Tuning a nanobody against a winged helix-turn-helix regulator

The target, a winged helix-turn-helix transcriptional regulator from Bacteroidota: MGGAIESLTERQVEILELIKENNKIAYREVAQRLEINNSAVQAHFDTLKEKDIIERIGDTRGYWKILKR

The starting nanobody: QVQLQESGGGLVQAGDSLRLSCAASGRPLSEYAAGWFRQAPGKEREFVAASLWLLIYADSVKGRFTISRNNAKNTVYLQMNSLKPEDTAVYYCVAIDPDDFLRGRREEYVDYWGQGTQVTVSS

Predicted complex (target, then binder):
């Protein structure tokens, strides 16, 4: 993972903390814990994926990998 | 033990820019997440920015402040642009255990604090 270091908002960091606790966390649980709706959660996850911060390993039974360097 | 010394504070007018520096000694700053907190008069210390494998900014400064580091000089910087009177505070350089980086937005996870440098922004 080379190139420029990505910057995140505090909300996006909260999502990374939840993934670190449970890398199989469902969007619904993230939404509940952060008190935001599922579509907002999905948008944050999409942004984290676009920035190469997280990667989905496998399908619906997989897990989230944090791409830390 | 890490010692942190800030410099670059001063009195400026709204809209001005200022660059803070923080020199580390004792251990390489590259072994830590590095960041900044600030404390305005009569208020609690608040998170400003931190840097390790990601850059994290408080919402109030994102887009105006830029954290950077030079590990060869054992130094972390805070470039502050478009300063507002609300940015008036004592600014503290911090070092945070990498394992606590994501939690380092909260002051209780900070391992080392600098002595602070005053930034005053007049209208």
């Amino acid at each position: 993972m080379g190139g420029a270091i990505e910057s995140l908002t505090e909300r996006q960091v909260e999502i990374l903390e939840l993934i670190k606790e449970n890398n199989k966390i469902a969007y619904r649980e993230v939404a509940q814990r952060l008190e935001i709706n599922n579509s907002a959660v999905q948008a944050h996850f999409d942004t984290l994926k676009e920035k190469d911060i997280i990667e989905r390993i496998g399908d619906t039974r997989g897990y989230w990998k944090i791409l830390k360097r | 033990q890490v010692q942190l010394q800030e410099s670059g504070g001063g009195l400026v007018q709204a809209g001005d820019s200022l660059r803070l520096s923080c020199a580390a000694s004792g251990r390489p700053l590259s072994e830590y997440a590095a960041g900044w907190f600030r404390q305005a008069p009569g208020k609690e210390r608040e998170f400003v920015a931190a840097s390790l494998w990601l850059l994290i900014y408080a919402d109030s400064v994102k887009g105006r402040f830029t954290i950077s580091r030079n590990n060869a000089k054992n130094t972390v910087y805070l470039q502050m642009n478009s300063l507002k009177p609300e940015d008036t505070a004592v600014y503290y350089c911090v070092a945070i255990d990498p394992d606590d980086f994501l939690r380092g937005r909260r002051e209780e996870y900070v391992d080392y604090w600098g002595q602070g440098t005053q930034v005053t922004v007049s209208s």

The site runs from a loop (target I5 and E6) through a short strand (S7 to T9) into a helix, where hydrophobic V13 and L16 sit among charged E10, E14, E17 and K20. Target K51, I53 and I66 to R69 complete it. Numbering is sequential along each chain, with no antibody scheme applied.

All structures here are computed, and so is every verdict on whether binding rises, falls or holds. Each candidate is built from the incumbent, the best design so far, and compared with it.

1. Binder L102, in CDR3, rests against target V13, L16 and E17. True or false: L102K changes predicted binding very little? Prediction: false, binding deteriorates sharply, and the candidate is dropped. The model cannot place it reliably on the target. Lysine might seem a good partner for target E17, but it probably brings a charge onto the greasy patch formed by V13 and L16.

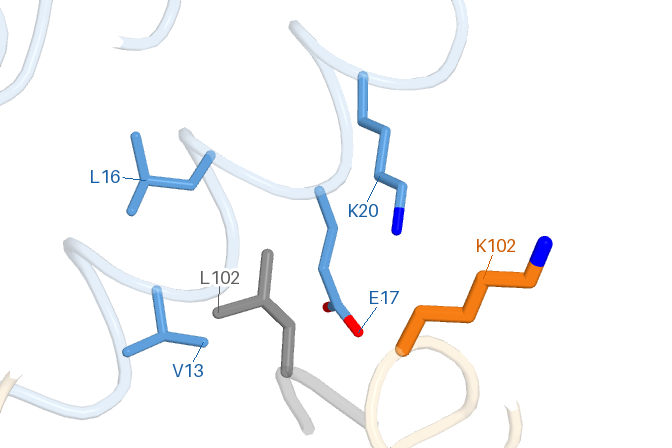
L102K overlaid on the incumbent's pose near target V13, L16, E17 and K20, with the old side chain gray, the new one orange and target residues blue. Here and below, any dashes link polar atoms that lie close in one sampled model; some don't hold up in repeat predictions, and the text doesn't count them.

2. Binder L55, in CDR2, lies against target I5 and S7, and its backbone hydrogen-bonds to those of E6 and L8. Would ordering L55S give me a better binder? Prediction: no, a much worse one, so leucine stays. No dependable pose emerges. Serine has the same backbone groups, so the likely loss is the hydrophobic side chain beside target I5.

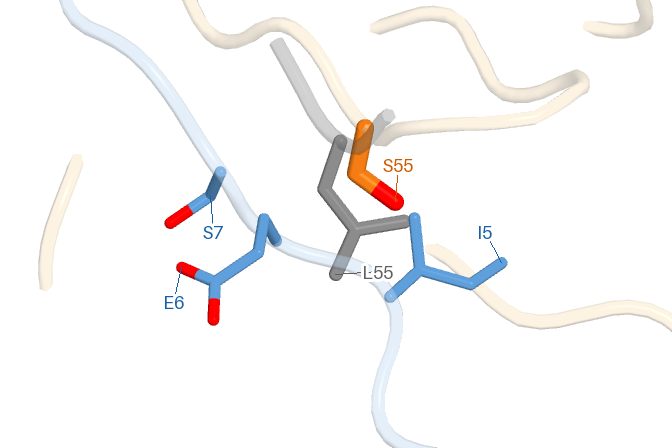
L55S beside target I5, E6 and S7.

3. Binder R105, in CDR3, touches target E10 and V13 and forms salt bridges with E10 and E17. How does R105H change binding? Prediction: it boosts binding, and this candidate becomes the incumbent. Histidine keeps only the packing against target E10. Elsewhere, binder F47 meets E10, binder Y57 gains a backbone hydrogen bond to target L8, and binder D59 no longer crowds the like-charged E10, although binder K62 now nears target K51. The shorter side chain may let the nanobody settle better, outweighing the lost salt bridges.

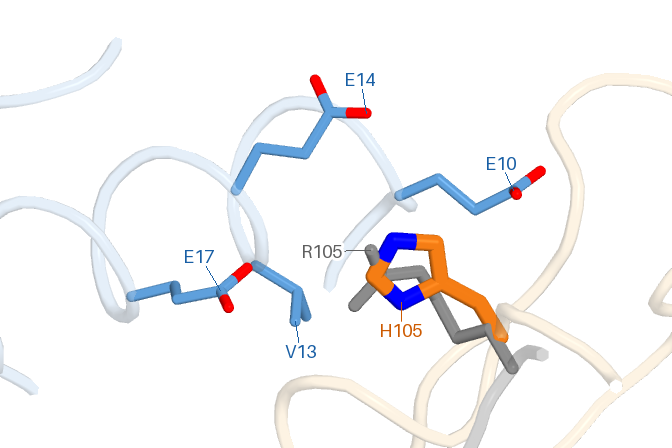
R105H near target E10, V13, E14 and E17.

4. Binder L52, in CDR2, only grazes target I5. True or false: L52Y leaves predicted binding about where it is? Prediction: true, and the incumbent stands. Tyrosine makes the same marginal contact, which suggests that extra bulk here finds nothing useful to cover.

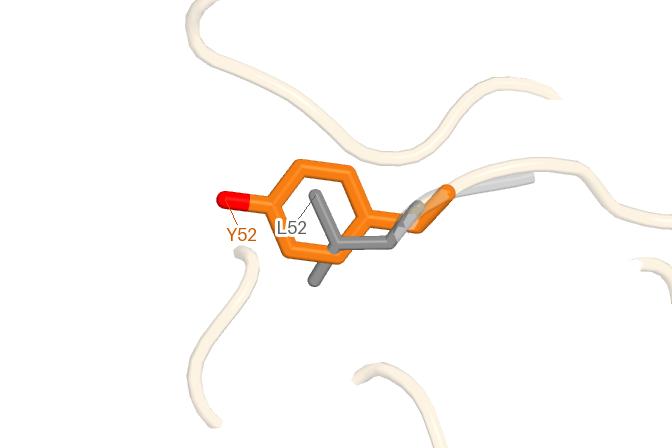
L52Y, with no target residue close enough to draw.

5. Binder H105 sits against target E10. Would ordering H105F get me a better binder? Prediction: no, a far worse one, and histidine remains. The complex has no trustworthy pose. Phenylalanine keeps a ring but cannot donate a side-chain hydrogen bond, a plausible handicap among the target's glutamates.

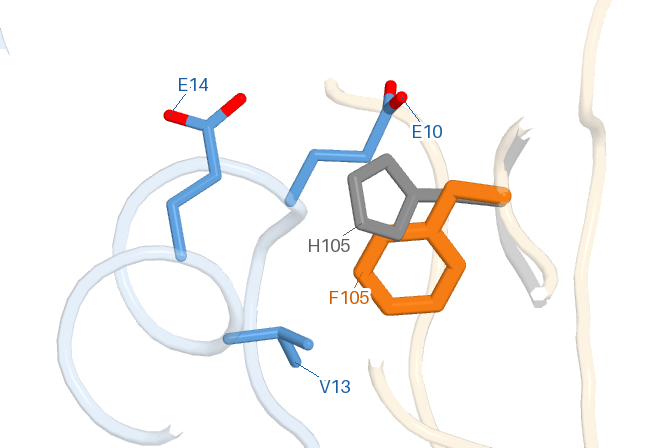
H105F overlaid on the incumbent's pose near target E10, V13 and E14.

6. Binder D59, in CDR2, brushes target T9 and E10. What does D59E do to binding? Prediction: it leaves binding essentially as is, and is not kept. Glutamate brushes the same residues with the same charge, so little changes locally. A salt bridge from binder R106 to target E17 disappears at no evident cost.

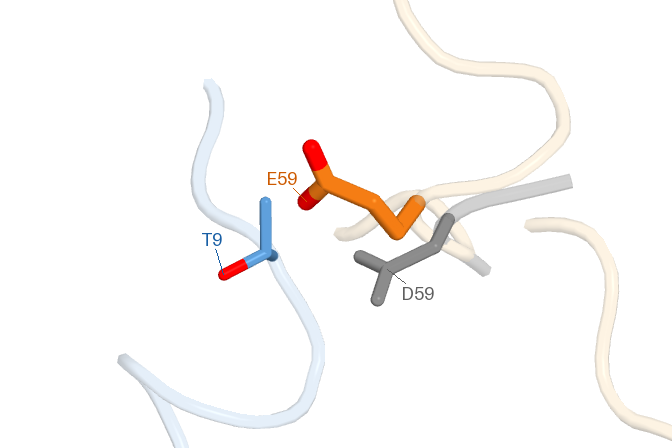
D59E beside target T9.

7. Binder L52 skims target I5, while binder Y57, also in CDR2, rests on target S7 and shares a backbone hydrogen bond with L8. True or false: L52G + Y57F makes little difference to predicted binding? Prediction: false, binding improves, and both replacements enter the incumbent. Their own contacts are unchanged. Binder L102 gains contact with target E17, and binder R106 loses its salt bridge there. These shifts do not clearly explain the gain, and neither replacement can take sole credit.

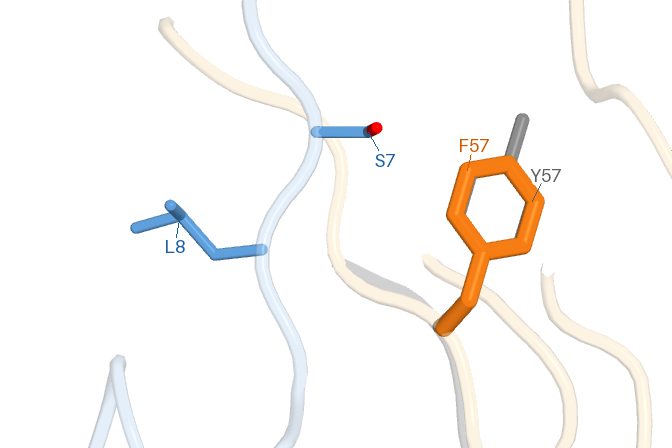
Y57F beside target S7 and L8.

8. Binder D99, in CDR3, is just within reach of target K20. Would ordering D99E give me a better binder? Prediction: no, an equivalent one, so aspartate stays. The longer acid still makes only glancing contact with the lysine, apparently too remote for a useful salt bridge.

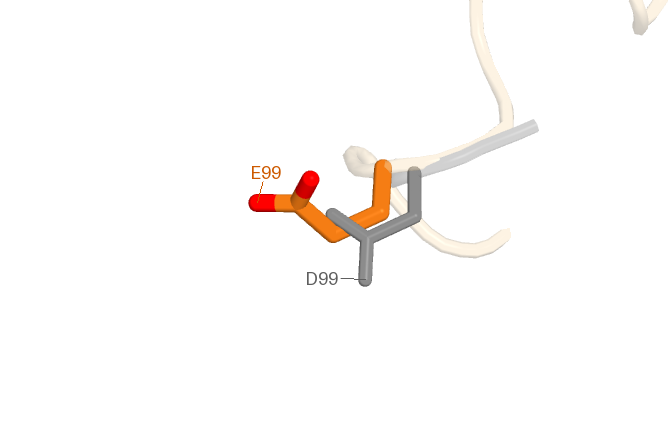
D99E, with no target residue near enough to show.

9. Binder R106, in CDR3, has no consistent contact with the target. How does R106H affect binding? Prediction: binding is about level, and the incumbent holds. Histidine grazes target E17, and binder I56 picks up target E10. Meanwhile binder L102 loses its contact with E17, and binder R103 its salt bridge. These gains and losses may simply cancel.

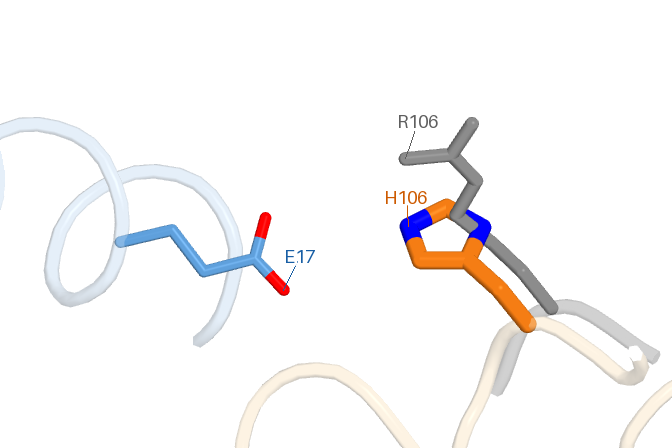
R106H near target E17.

10. Binder F57 lies on target S7 and bonds to the L8 backbone, and binder D59 lightly touches target T9 and E10. True or false: F57L + D59E hardly alters predicted binding? Prediction: true, and neither is adopted. Leucine gives up target S7 but keeps the backbone bond, while glutamate settles against target T9. The ring at binder position 57 looks dispensable, at least in this pairing.

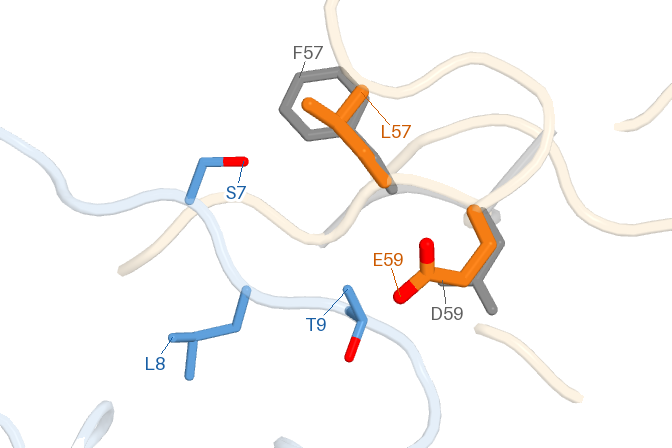
F57L + D59E along target S7, L8 and T9.

11. Binder D59 sits at the fringe of target T9 and E10, and binder L102 covers target V13, L16 and E17. Would ordering D59G + L102R give me a better binder? Prediction: no, a much poorer one, and it is discarded. Its position on the target is uncertain. Arginine echoes the lysine of candidate 1, making charge on the hydrophobic patch a likely cause, though glycine may contribute.

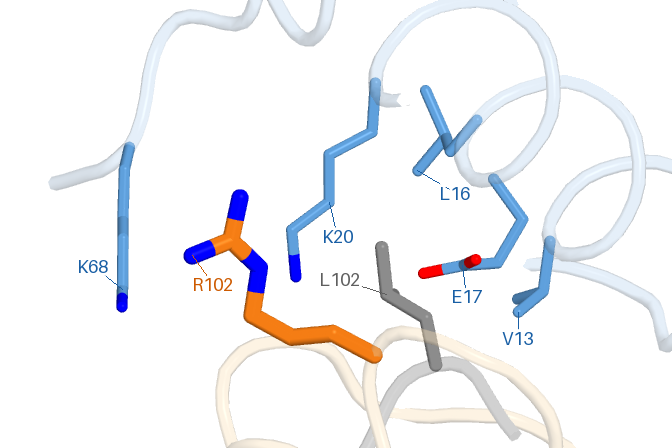
L102R overlaid on the incumbent's pose near target V13, L16, E17, K20 and K68.

12. Binder L102 contacts target V13, L16 and E17, and binder H105 contacts target E10. How does L102F + H105R change binding? Prediction: it erodes binding severely, so the incumbent stays. Phenylalanine keeps the leucine's partners and adds target K20. Arginine recovers target V13 and the salt bridges to E10 and E17, while binder R103 loses E17. The reversal undoes an earlier gain and the ring may be too bulky, but their shares cannot be separated.

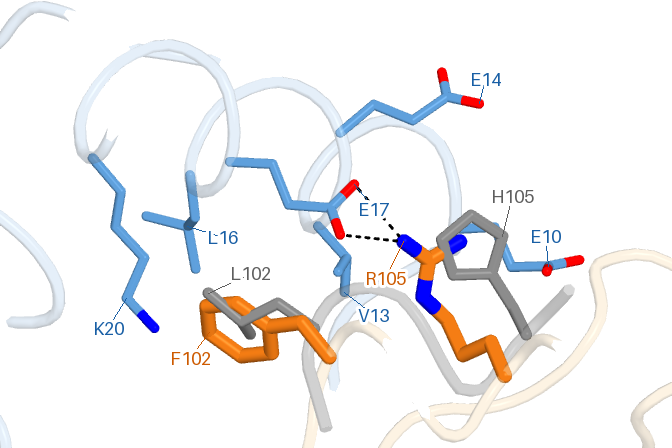
L102F + H105R near target E10, V13, E14, L16, E17 and K20.

13. In CDR2, binder L54 nestles against target L8, and binder A58 just reaches target E10. True or false: L54M + A58S has little effect on predicted binding? Prediction: false, binding falls steeply, and both are rejected. Methionine touches target L8 and I53, and serine stays marginal. The contacts do not explain the drop, though leucine's branched shape might matter.

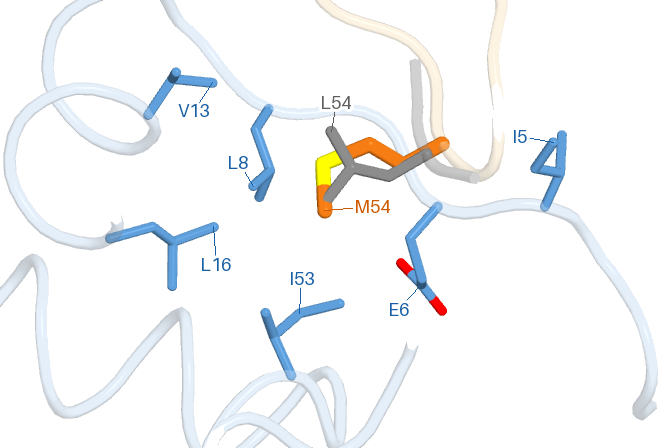
L54M among target I5, E6, L8, V13, L16 and I53.

14. Binder L54 leans on target L8, and binder D59 skirts target T9 and E10. Would ordering L54N + D59F give me a better binder? Prediction: no, a far weaker one, which is set aside. The model finds no convincing way to dock it. A polar amide probably suits the hydrophobic surroundings of target L8 poorly, although the new phenylalanine could share the blame.

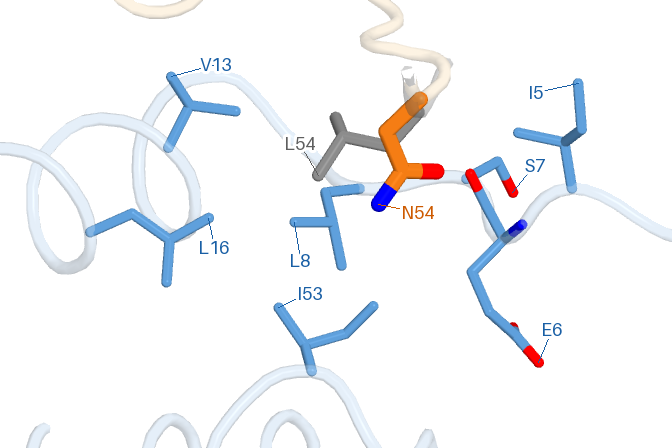
L54N overlaid on the incumbent's pose near target I5, E6, S7, L8, V13, L16 and I53.

15. Binder D59 makes faint contact with target T9 and E10, while binder L102 rests on target V13, L16 and E17. What does D59H + L102N do to binding? Prediction: it weakens binding greatly, and the incumbent is unchanged. No reliable pose appears. Asparagine is close to leucine in size but polar, consistent with this patch needing a hydrophobic partner. Histidine's part is unknown.

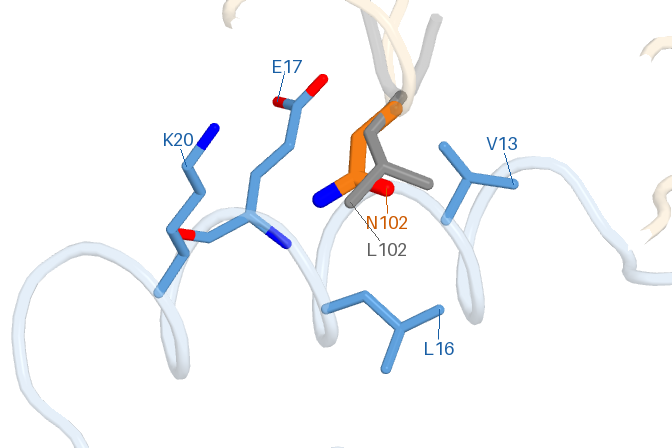
L102N near target V13, L16, E17 and K20.

16. Binder L55 still touches target I5 and S7 and pairs with the backbone of E6 and L8. True or false: on the present incumbent, L55S changes predicted binding very little? Prediction: false, binding deteriorates sharply, and leucine is retained. Serine preserves the backbone bonds and the S7 contact, and binder D59 gains target T9, but target I5 is lost. Backbone pairing apparently cannot make up for that missing hydrophobic contact.

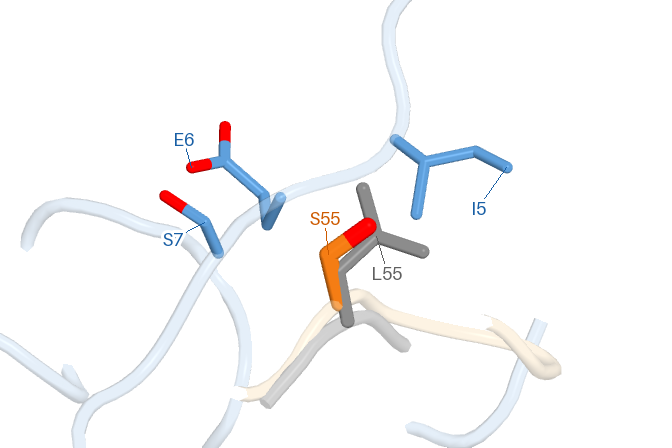
L55S next to target I5, E6 and S7.

17. Binder L102 lies across target V13, L16 and E17, and its CDR3 neighbor R103 touches E17 and forms a salt bridge with it. Would ordering L102V + R103L give me a better binder? Prediction: no, a much worse one, so neither is carried forward. The pose is unresolved. Valine may be too short for the patch, and leucine offers target E17 no polar partner. Either could be responsible.

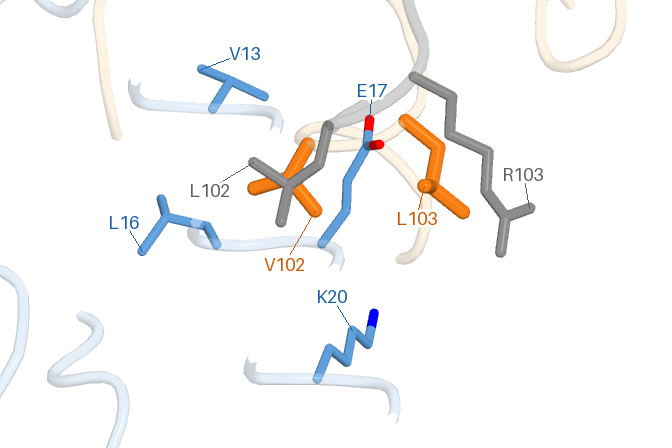
L102V + R103L near target V13, L16, E17 and K20.

18. Binder D59 hovers near target T9 and E10, and binder R103 is salt-bridged to target E17. How does D59I + R103S change binding? Prediction: it strengthens binding, and the pair joins the incumbent. Isoleucine sits against target T9, and serine hydrogen-bonds to target E17. That glutamate also gains a hydrogen bond from binder H105 and a salt bridge from binder R106, while losing binder L102. Removing an acid near target E10 and making room around E17 could both help, but neither replacement is tested alone.

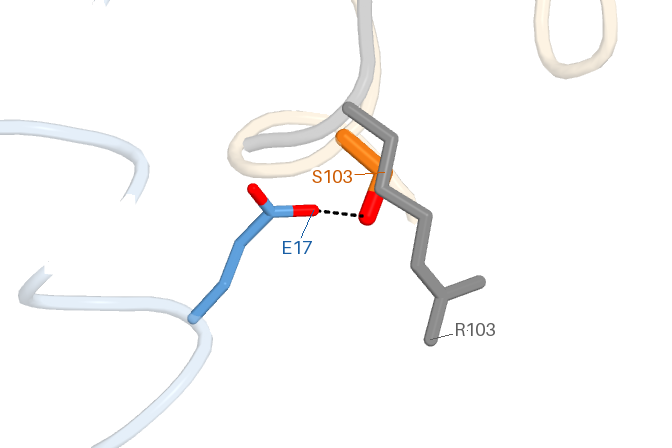
R103S beside target E17.

19. Binder L54 fits against target L8 and I53, and binder S103 hydrogen-bonds to target E17. True or false: L54Y + S103N leaves predicted binding nearly unchanged? Prediction: false, binding drops heavily, and the incumbent stands. The model cannot settle on a pose. Tyrosine may overfill the leucine's space, or asparagine may disturb the bonds around target E17.

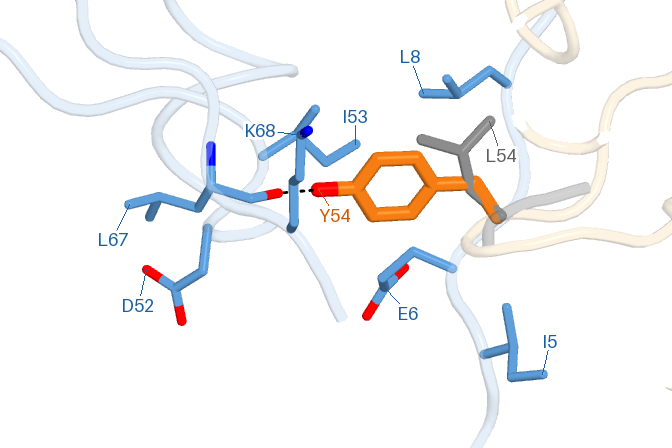
L54Y near target I5, E6, L8, D52, I53, L67 and K68.

Candidate 18 is the best design overall, carrying L52G + Y57F + D59I + R103S + R105H. It is predicted to bind far better than the starting nanobody, and its interface is modelled with confidence.

Its sequence: QVQLQESGGGLVQAGDSLRLSCAASGRPLSEYAAGWFRQAPGKEREFVAASGWLLIFAISVKGRFTISRNNAKNTVYLQMNSLKPEDTAVYYCVAIDPDDFLSGHREEYVDYWGQGTQVTVSS

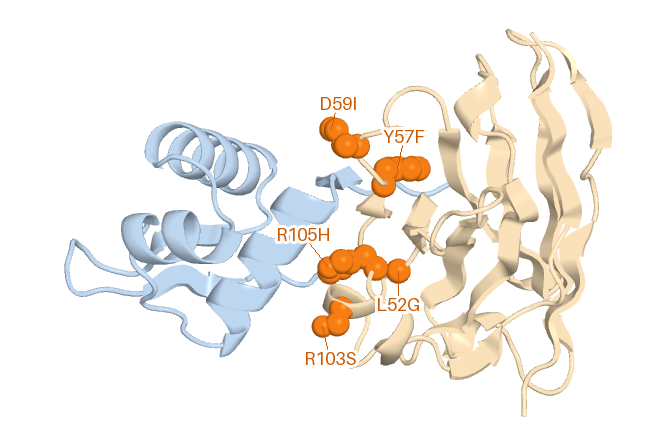
The whole final complex, with the target pale blue, the binder pale orange and side chains that differ from the start as orange spheres.

So what does this target want? The predictions favor a CDR2 that pairs with its exposed backbone, binder L55 bonding to target E6 and L8, and binder F57 to target L8 and E10. Hydrophobic side chains flank that pairing: binder L55 on target I5, L54 on target L8 and I53, I56 on target V13, and the untested W53 on target I66 and K68. In CDR3, binder L102 covers target V13 and L16.

Around the target's glutamates, the predictions favor compact polar partners. Binder H105 rests on target E10 and joins S103 in hydrogen-bonding to target E17, with binder R106 supplying a salt bridge. Isoleucine at binder position 59, against target T9, is favored in combination with S103. Binder positions 52, 99 and 106 tolerate the replacements tried.

The predictions argue against a small polar residue at binder position 55, a charge at 102, and phenylalanine or arginine at 105. Leucine is the safest choice at 54 and 102, though most alternatives there came with a second replacement. Extra salt bridges alone are no reason to expect tighter binding.